Interviewer: One glutamate on our target, a putative quinol monooxygenase from the Klebsiella/Raoultella group, meets three consecutive residues of an antibody Fv.

The target sequence is: MGMHVDLLVTLQPREDRVSELHESLLQLREASLAEPGCIDYRLGRAQSPCQKFYLSERWANEQALEKHEGMLHFIEGVQRIEACCLSVEIQKLVWSE

The starting heavy chain (HC) and light chain (LC) are: VH: QVQLVQSGAEVKKPGSSVKVSCKASGGIISDIQLSWVRQAPGQGLEWMGWINADTDLRNYAQKFQGRVIITADESSNTAYMELNSLKSEDTAVYYCAKIGGFLLDLNDGTSGRQLDIWGQGTMVTVSS VL: DIVLTQTPLSLPVSLGDQASISCRSSQSLESIIGLNALHWYLQKPGQSPKLLIYKTSNRASGVPDRFSGSGSGTDFTLKISRVEAEDLGVYFCSQSDLGTPGTFGAGTKLELK

In silico complex, binder last:
């Protein structure tokens, strides 16, 4: 059934942490894509002059996302996000067809 | 929804060990994180530790370091908490509880690691 | 370690009263991604604790809207707009994060006068 979990994450980096955040998100993306329950995990960076980053994620179901949240790469990833960001917004959504 | 059913009450002598089980149903134990919490008679709640059964990542409260072992067995869908070198002050009800998902209950895009599903508790009495 | 201080420890009420329970944290619980958050549990006599409010103000499934949570930083409050008999028991605040186990307040016993 269409029980996918779709997330859009918007990240505002601290001015002096943009490169650190970018590297951290690339590492998180790589590890997350290796999870069987991860259907898609895209990292985007706003074009200049905006410094925002975006994650677009699709998980097979709620259980897959819950399992992801217990992974070491997730735990370490969110700690780096906390250190590098001024703000983070996480939204569950339904993509229009 | 996951349900957690714990093993029965135990009476132990000081210096011995106890191993409490927590069987998951309606879900797979490797898909969740479990915490162990105890409550001495007439007292408040005290966190002991947690486990991610899939990665075997564990964390213990400093008070219990060296005395507690938290494990999980995927084949039986069961987690265990073993407490060694028991003392009379270890007399308590021991609970397992599921740590809530990071994003499953979010309406505002933030996360908390609340204990959303609790086992029924296991009374362990330590007496001479 | 974070210490949570609940006040009062005992709260005698009459049915229909408004009740208010305070929880103060020894350190700020602010986090931009929810690495540290405050929750409330209710334990009725002879039962396991049950989640009541998570992340300051979100009601758990099946929790009536007479329960509300609020606060930020170090100061948090649980309110019951009209106490019913089924609300009696011990209320615990708790904090949680990703790196360490959570901690609990000492509890507030809501009881009839």

Designer: All structures and binding outcomes here come from computation, not measurement. Numbering is sequential along each chain. That glutamate is target E82, hydrogen-bonded by LC S31, I32 and I33. The HC approaches target E66, K67 and E69.

Interviewer: The first mutant has I to R at position 99 and G to R at 109, both in HC CDR3. Does it gain or lose predicted affinity?

Designer: Neither. Both originals only graze the target, and neither arginine finds a steady partner. The starting sequence remains the working design.

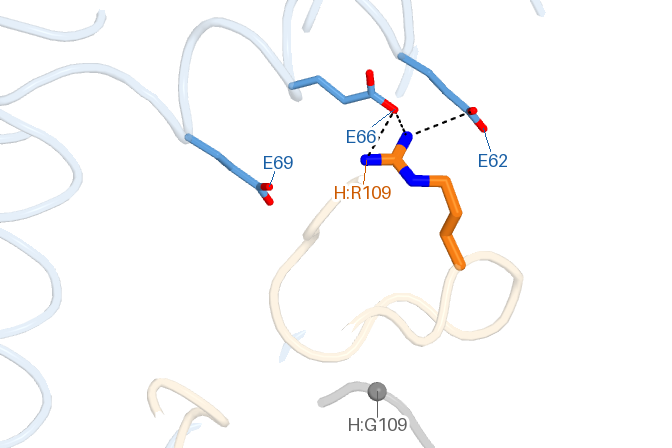
HC G to R at 109 with target E62, E66 and E69; old side chains are gray, new ones orange and target residues blue. The close-ups each come from a single predicted structure, whose polar contacts are dashed; a bond that most other predictions lack is treated as absent in the text.

Interviewer: Does D to G at HC CDR3 position 108, with I to V at LC CDR1 position 32 and L to M at LC CDR3 position 98, help or harm predicted binding?

Designer: It helps, and all three carry forward. LC V32 keeps its backbone bond to target E82 and adds V88, while LC M98 trades target V78 for F74. HC G108 just brushes target I90. No single swap can take the credit.

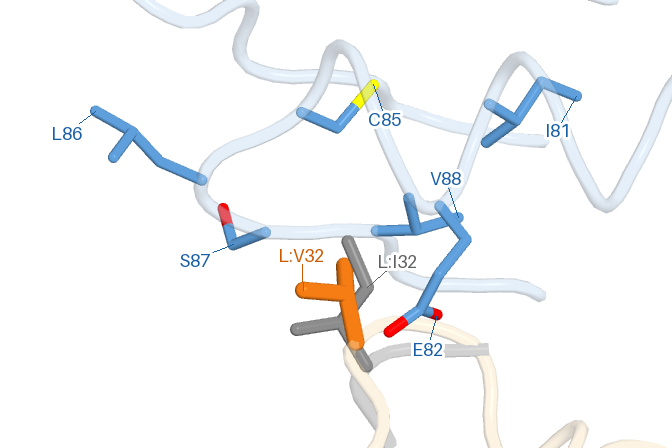
LC I to V at 32 with target E82 and C85 through V88.

Interviewer: In HC CDR1, do D to K at 31 and Q to T at 33 weaken or strengthen the modelled association?

Designer: They weaken it greatly, leaving no reliable pose. HC D31 lay near target K67 and HC Q33 against target G70, so charge repulsion or lost reach might be responsible.

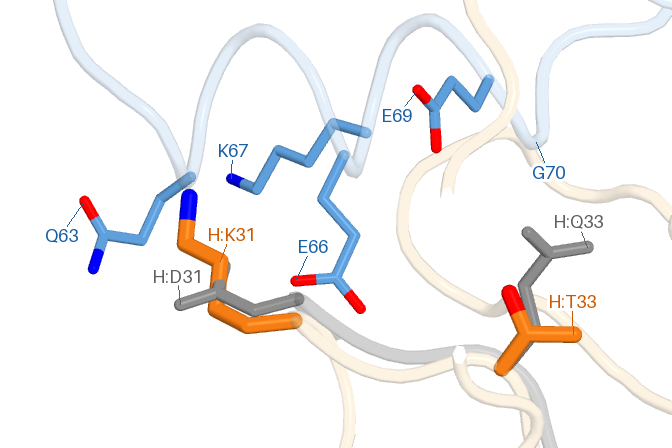
HC D to K at 31 and Q to T at 33, overlaid on the earlier pose, with target K67 and G70.

Interviewer: Is the interaction likely to be reinforced by S to R at 30 and D to E at 31 in HC CDR1, plus M to D at LC 98?

Designer: No, it is predicted to be badly undermined, and the pose is uncertain. The HC originals only skimmed the target, but LC M98 rested on target F74 and I75, plausibly poor company for a charge.

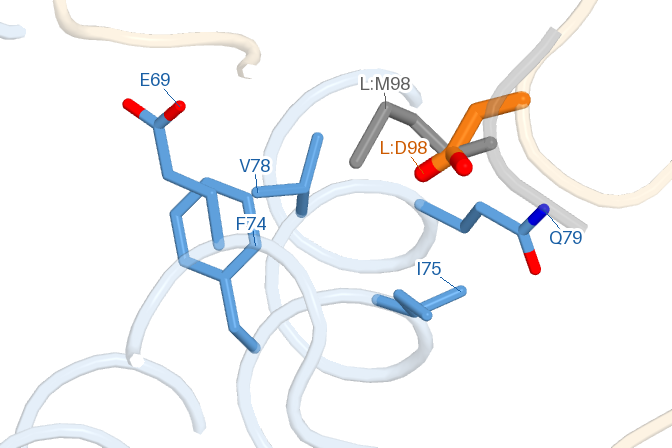
LC M to D at 98 with target F74 and I75.

Interviewer: Take LC S to H at 31, V to I at 32 and M to L at 98. Which should bind more tightly, mutant or working design?

Designer: The working design, by prediction. LC H31 still bonds to target E82 and LC L98 regains V78, but LC I32 loses target S87 and V88, perhaps fitting that strand less well.

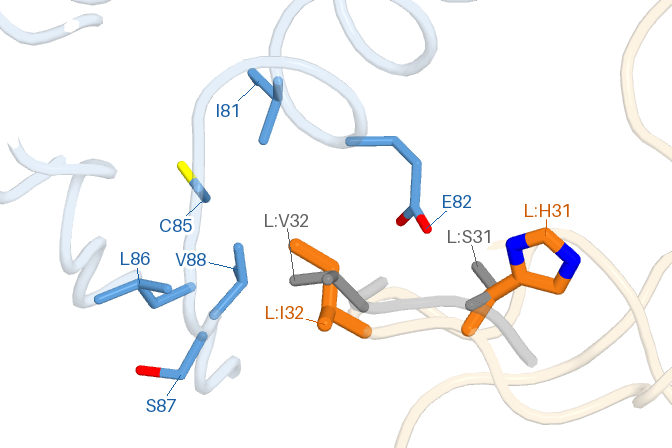
LC S to H at 31 and V to I at 32 with target E82, S87 and V88.

Interviewer: With L to F at 57 in HC CDR2 and V to H at LC 32, does predicted affinity rise or fall?

Designer: It falls sharply, with no trustworthy pose. HC L57 lay against target L72, and LC V32 along the strand. Either ring might crowd its site.

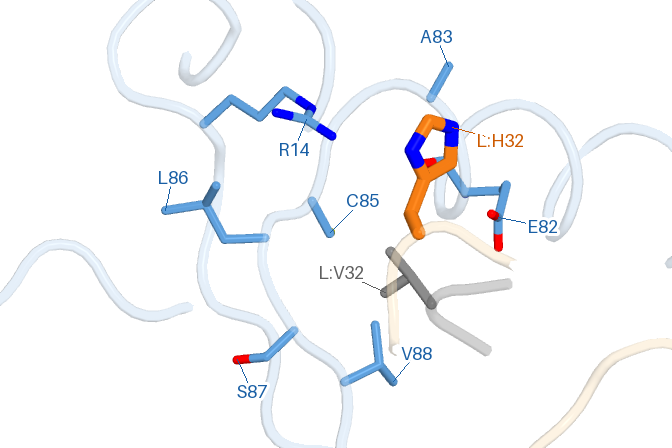
LC V to H at 32, overlaid on the earlier pose, with target E82 and C85 through V88.

Interviewer: Do HC Q to S at 33, and K to Y at 98 and L to R at 103 in CDR3, help or harm?

Designer: They do great harm to predicted binding, and no dependable pose emerges. HC K98 had a salt bridge to target E66, which tyrosine cannot make. HC L103 nestled against target L65 and F74, where arginine seems ill suited.

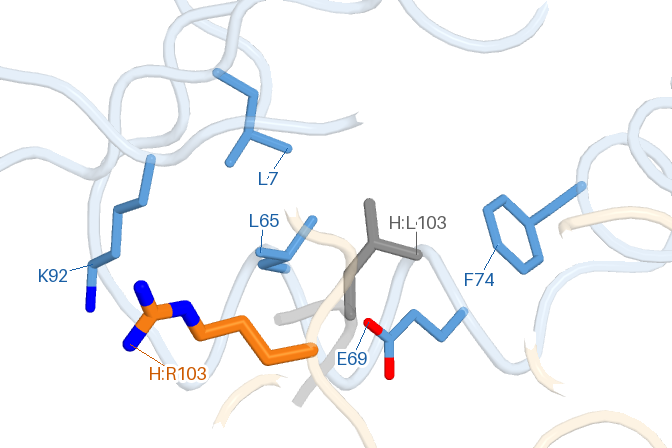
HC L to R at 103, overlaid on the earlier pose, with target L65, E69 and F74.

Interviewer: What about F to L at 102 in HC CDR3, L to D at 35 in LC CDR1 and M to L at LC 98: weaker or stronger?

Designer: Predicted weaker, with the pose in doubt. LC L35 touched target V78, Q79 and E82, so aspartate may both sacrifice packing and repel the glutamate.

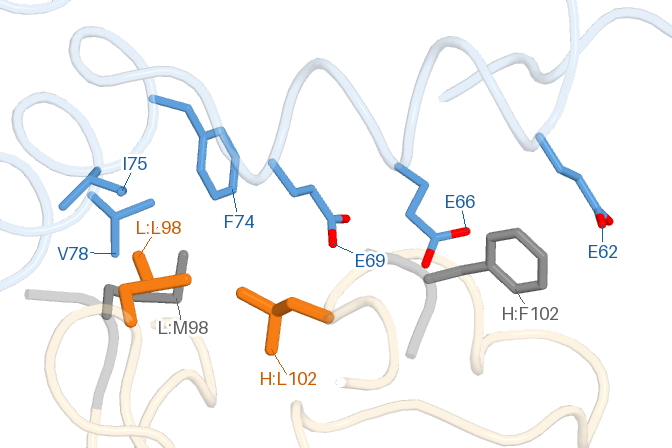
HC F to L at 102 and LC M to L at 98 with target E69, F74 and I75.

Interviewer: Are V to L at 32 and I to F at 33, in LC CDR1, likely to reinforce the interaction?

Designer: No, the prediction is that they undermine it. Both keep their target contacts, and LC F33 adds packing on target E82, so the contacts don't explain the loss.

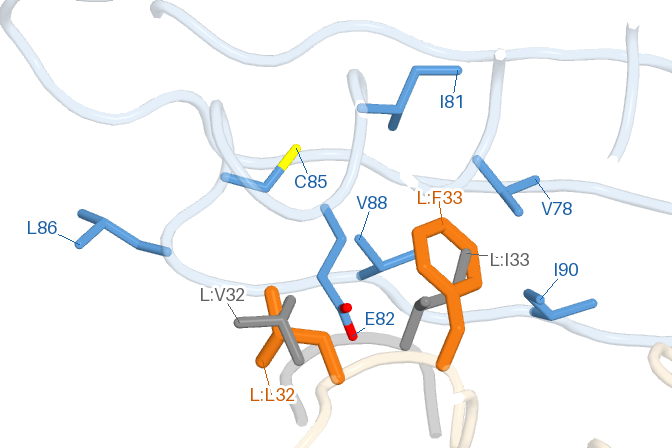
LC V to L at 32 and I to F at 33 with target V78, E82 and V88.

Interviewer: Compare HC N to Y at 52 in CDR2, plus G to I at 100 in CDR3, with the working design. Which is tighter?

Designer: The mutant, as modelled, so both swaps stay. HC N52 bonded to the backbone of target G70; tyrosine bonds to that of E69 and covers both residues. HC I100 makes no steady contact, though it could shape its loop. The gain comes despite HC K98 losing its salt bridge.

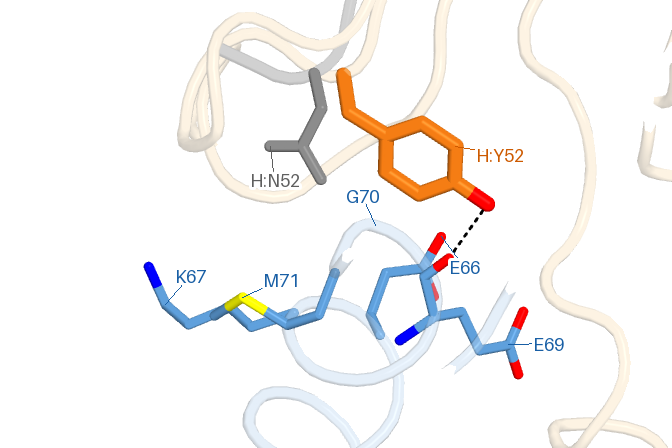
HC N to Y at 52 with target E69 and G70.

Interviewer: Does HC L to M at 57, with L to S at 106 in CDR3, gain or lose affinity?

Designer: It gains predicted affinity and becomes the working design. The two positions loosen their hold on target I75 and K92 respectively, while HC Y52 and D54 gain hydrogen bonds to target Q63. The benefit may be indirect.

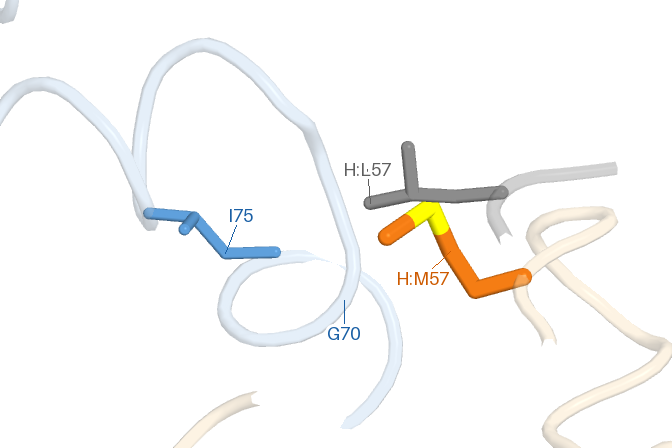
HC L to M at 57 with target G70 and I75.

Interviewer: Do D to S at 105 in HC CDR3 and G to L at 99 in LC CDR3 help or harm?

Designer: They help predicted binding, and both are kept. HC 105 gives up a backbone bond to target K92, but LC 99, previously without steady contact, now rests on target I75 and Q79. Leucine plausibly covers exposed helix surface.

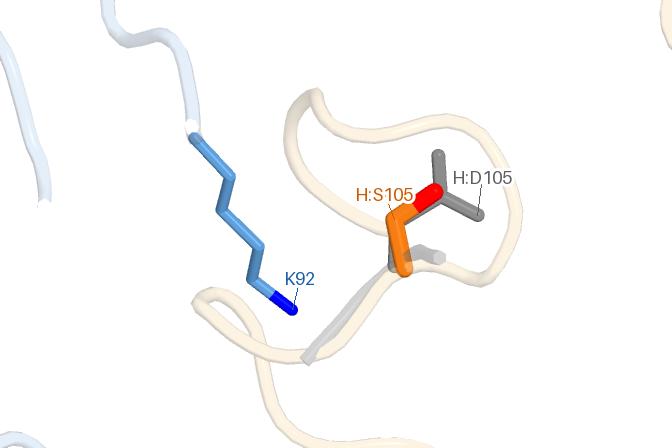
HC D to S at 105 with target K92.

Interviewer: Do G to Q at HC 108 and I to V at LC 33 weaken or strengthen the association?

Designer: They weaken it greatly in the model. HC 108 loses a backbone-to-backbone bond with target K92, which may depend on glycine's flexibility. The shorter LC V33 no longer reaches target I81 or I90.

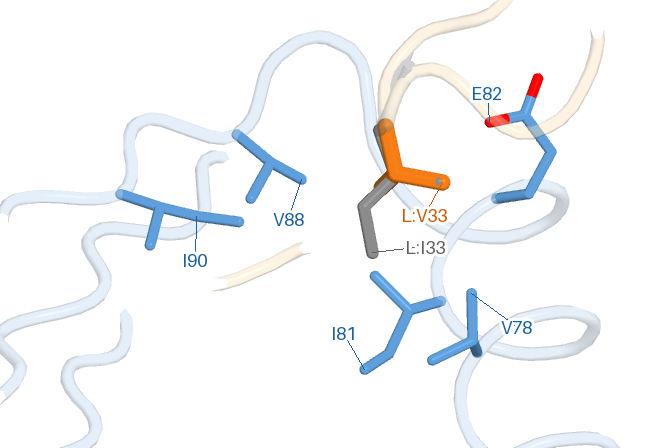
LC I to V at 33 with target I81, V88 and I90.

Interviewer: Would S to D at HC 105 and V to W at LC 32 reinforce the interaction?

Designer: No, a large loss is predicted. HC D105 recovers its bond to target K92, but LC W32 loses the backbone bond to target E82 and the packing on C85 and L86. Tryptophan looks too bulky here.

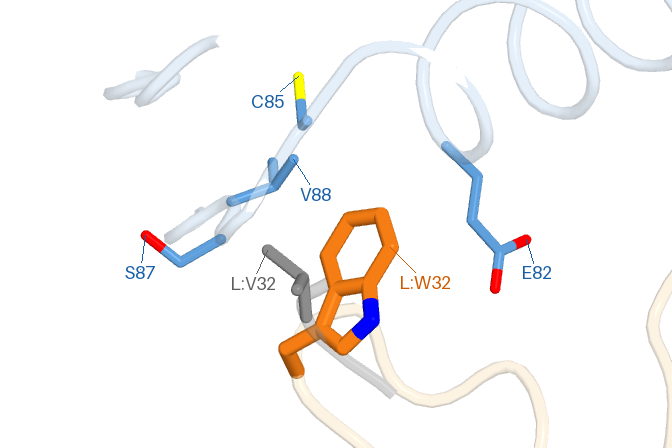
LC V to W at 32, with the old binder overlaid on the new pose, beside target E82, C85 and V88.

Interviewer: Which binds more tightly, the working design or HC Y to W at 52 with F to G at 102?

Designer: The working design, by a wide predicted margin. HC W52 keeps tyrosine's packing but loses the hydrogen bonds to target Q63 and K67. HC G102 abandons target F74 and I90, along with a backbone bond to E69.

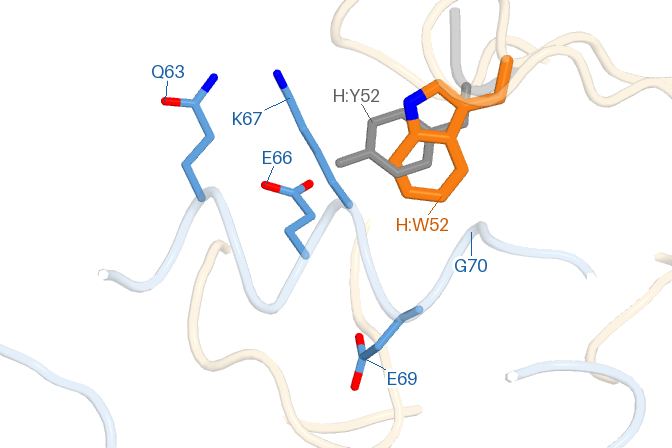
HC Y to W at 52 with target Q63, E66 and K67.

Interviewer: Do LC L to E at 35 and M to L at 98 raise or lower affinity?

Designer: They lower predicted affinity steeply. LC 35 loses target V78, and LC 98 moves from target F74 to V78. Both acids tried at 35 accompany losses, but always alongside this leucine, so the blame is unclear.

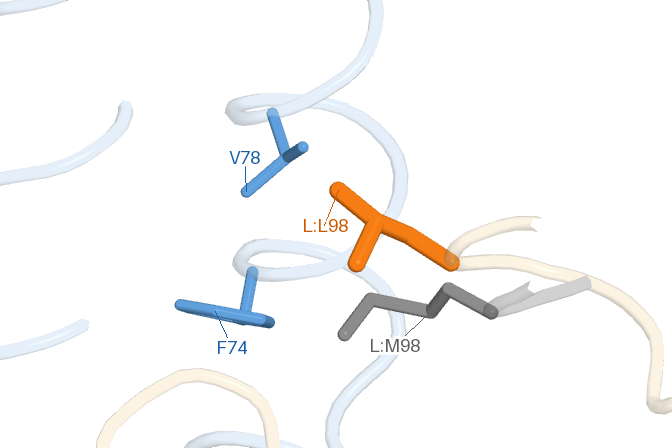
LC M to L at 98 with target F74 and V78.

Interviewer: Does HC Q to R at 33, with G to N at 101 in CDR3, help or harm?

Designer: It harms predicted binding considerably. HC Q33 hydrogen-bonds to target E66 and E69, whereas arginine, despite its charge, bonds only to the E66 backbone. HC N101 presses on target E66 where glycine left room.

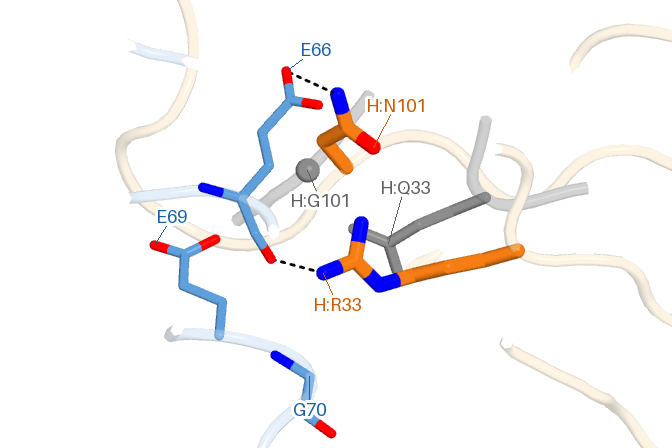
HC Q to R at 33 and G to N at 101 with target E66 and E69.

Interviewer: Do HC D to M at 54 in CDR2 and G to Q at 101 weaken or strengthen the association?

Designer: They weaken it, as computed. HC M54 still touches target K67 but cannot form aspartate's salt bridge. HC Q101 bonds to the target E66 backbone, yet the pose shifts and HC Q33 loses both hydrogen bonds.

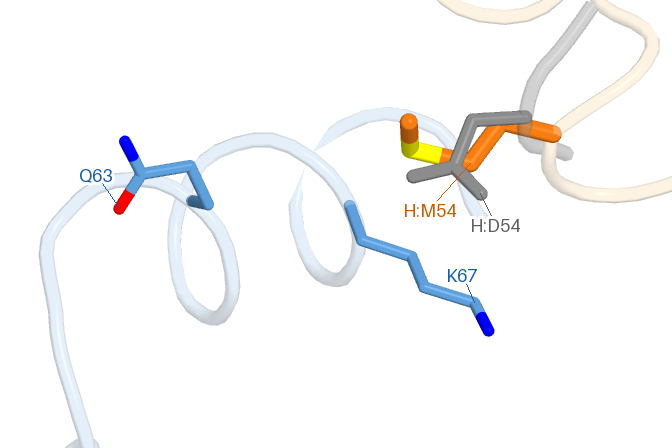
HC D to M at 54 with target Q63 and K67.

Interviewer: Which design comes out best overall?

Designer: The one completed by serine at HC 105 and leucine at LC 99. Its modelled interface is confident, and its predicted binding is far better than the start's.

Its sequences are: VH: QVQLVQSGAEVKKPGSSVKVSCKASGGIISDIQLSWVRQAPGQGLEWMGWIYADTDMRNYAQKFQGRVIITADESSNTAYMELNSLKSEDTAVYYCAKIIGFLLSSNGGTSGRQLDIWGQGTMVTVSS VL: DIVLTQTPLSLPVSLGDQASISCRSSQSLESVIGLNALHWYLQKPGQSPKLLIYKTSNRASGVPDRFSGSGSGTDFTLKISRVEAEDLGVYFCSQSDMLTPGTFGAGTKLELK

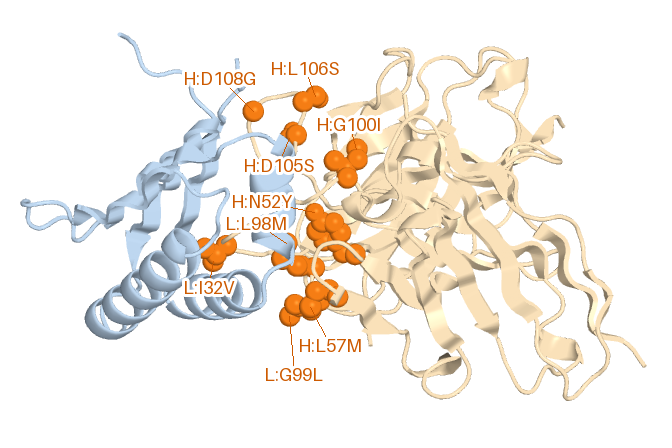
The final complex, with the target pale blue, the binder pale orange and changed side chains as orange spheres.

Interviewer: So what does this target want?

Designer: Swaps came in groups, so individual preferences are inferences. Along target Q63 to G70, the predictions favor hydrogen bonding from HC Q33 and Y52, an acid at HC 54 facing K67, and HC R113 pairing with E69. They favor hydrophobic HC F102 and L103 against target F74, with glycine at HC 101 and 108.

Around target E82 and the neighboring strand, they favor compact LC V32 beside the longer I33, with both backbone bonds intact. Nonpolar LC L35, M98 and L99 suit target V78, F74 and I75. They disfavor rings at LC 32, charges against those hydrophobic patches, and swaps that sacrifice the hydrogen bonds to target E66 and E69.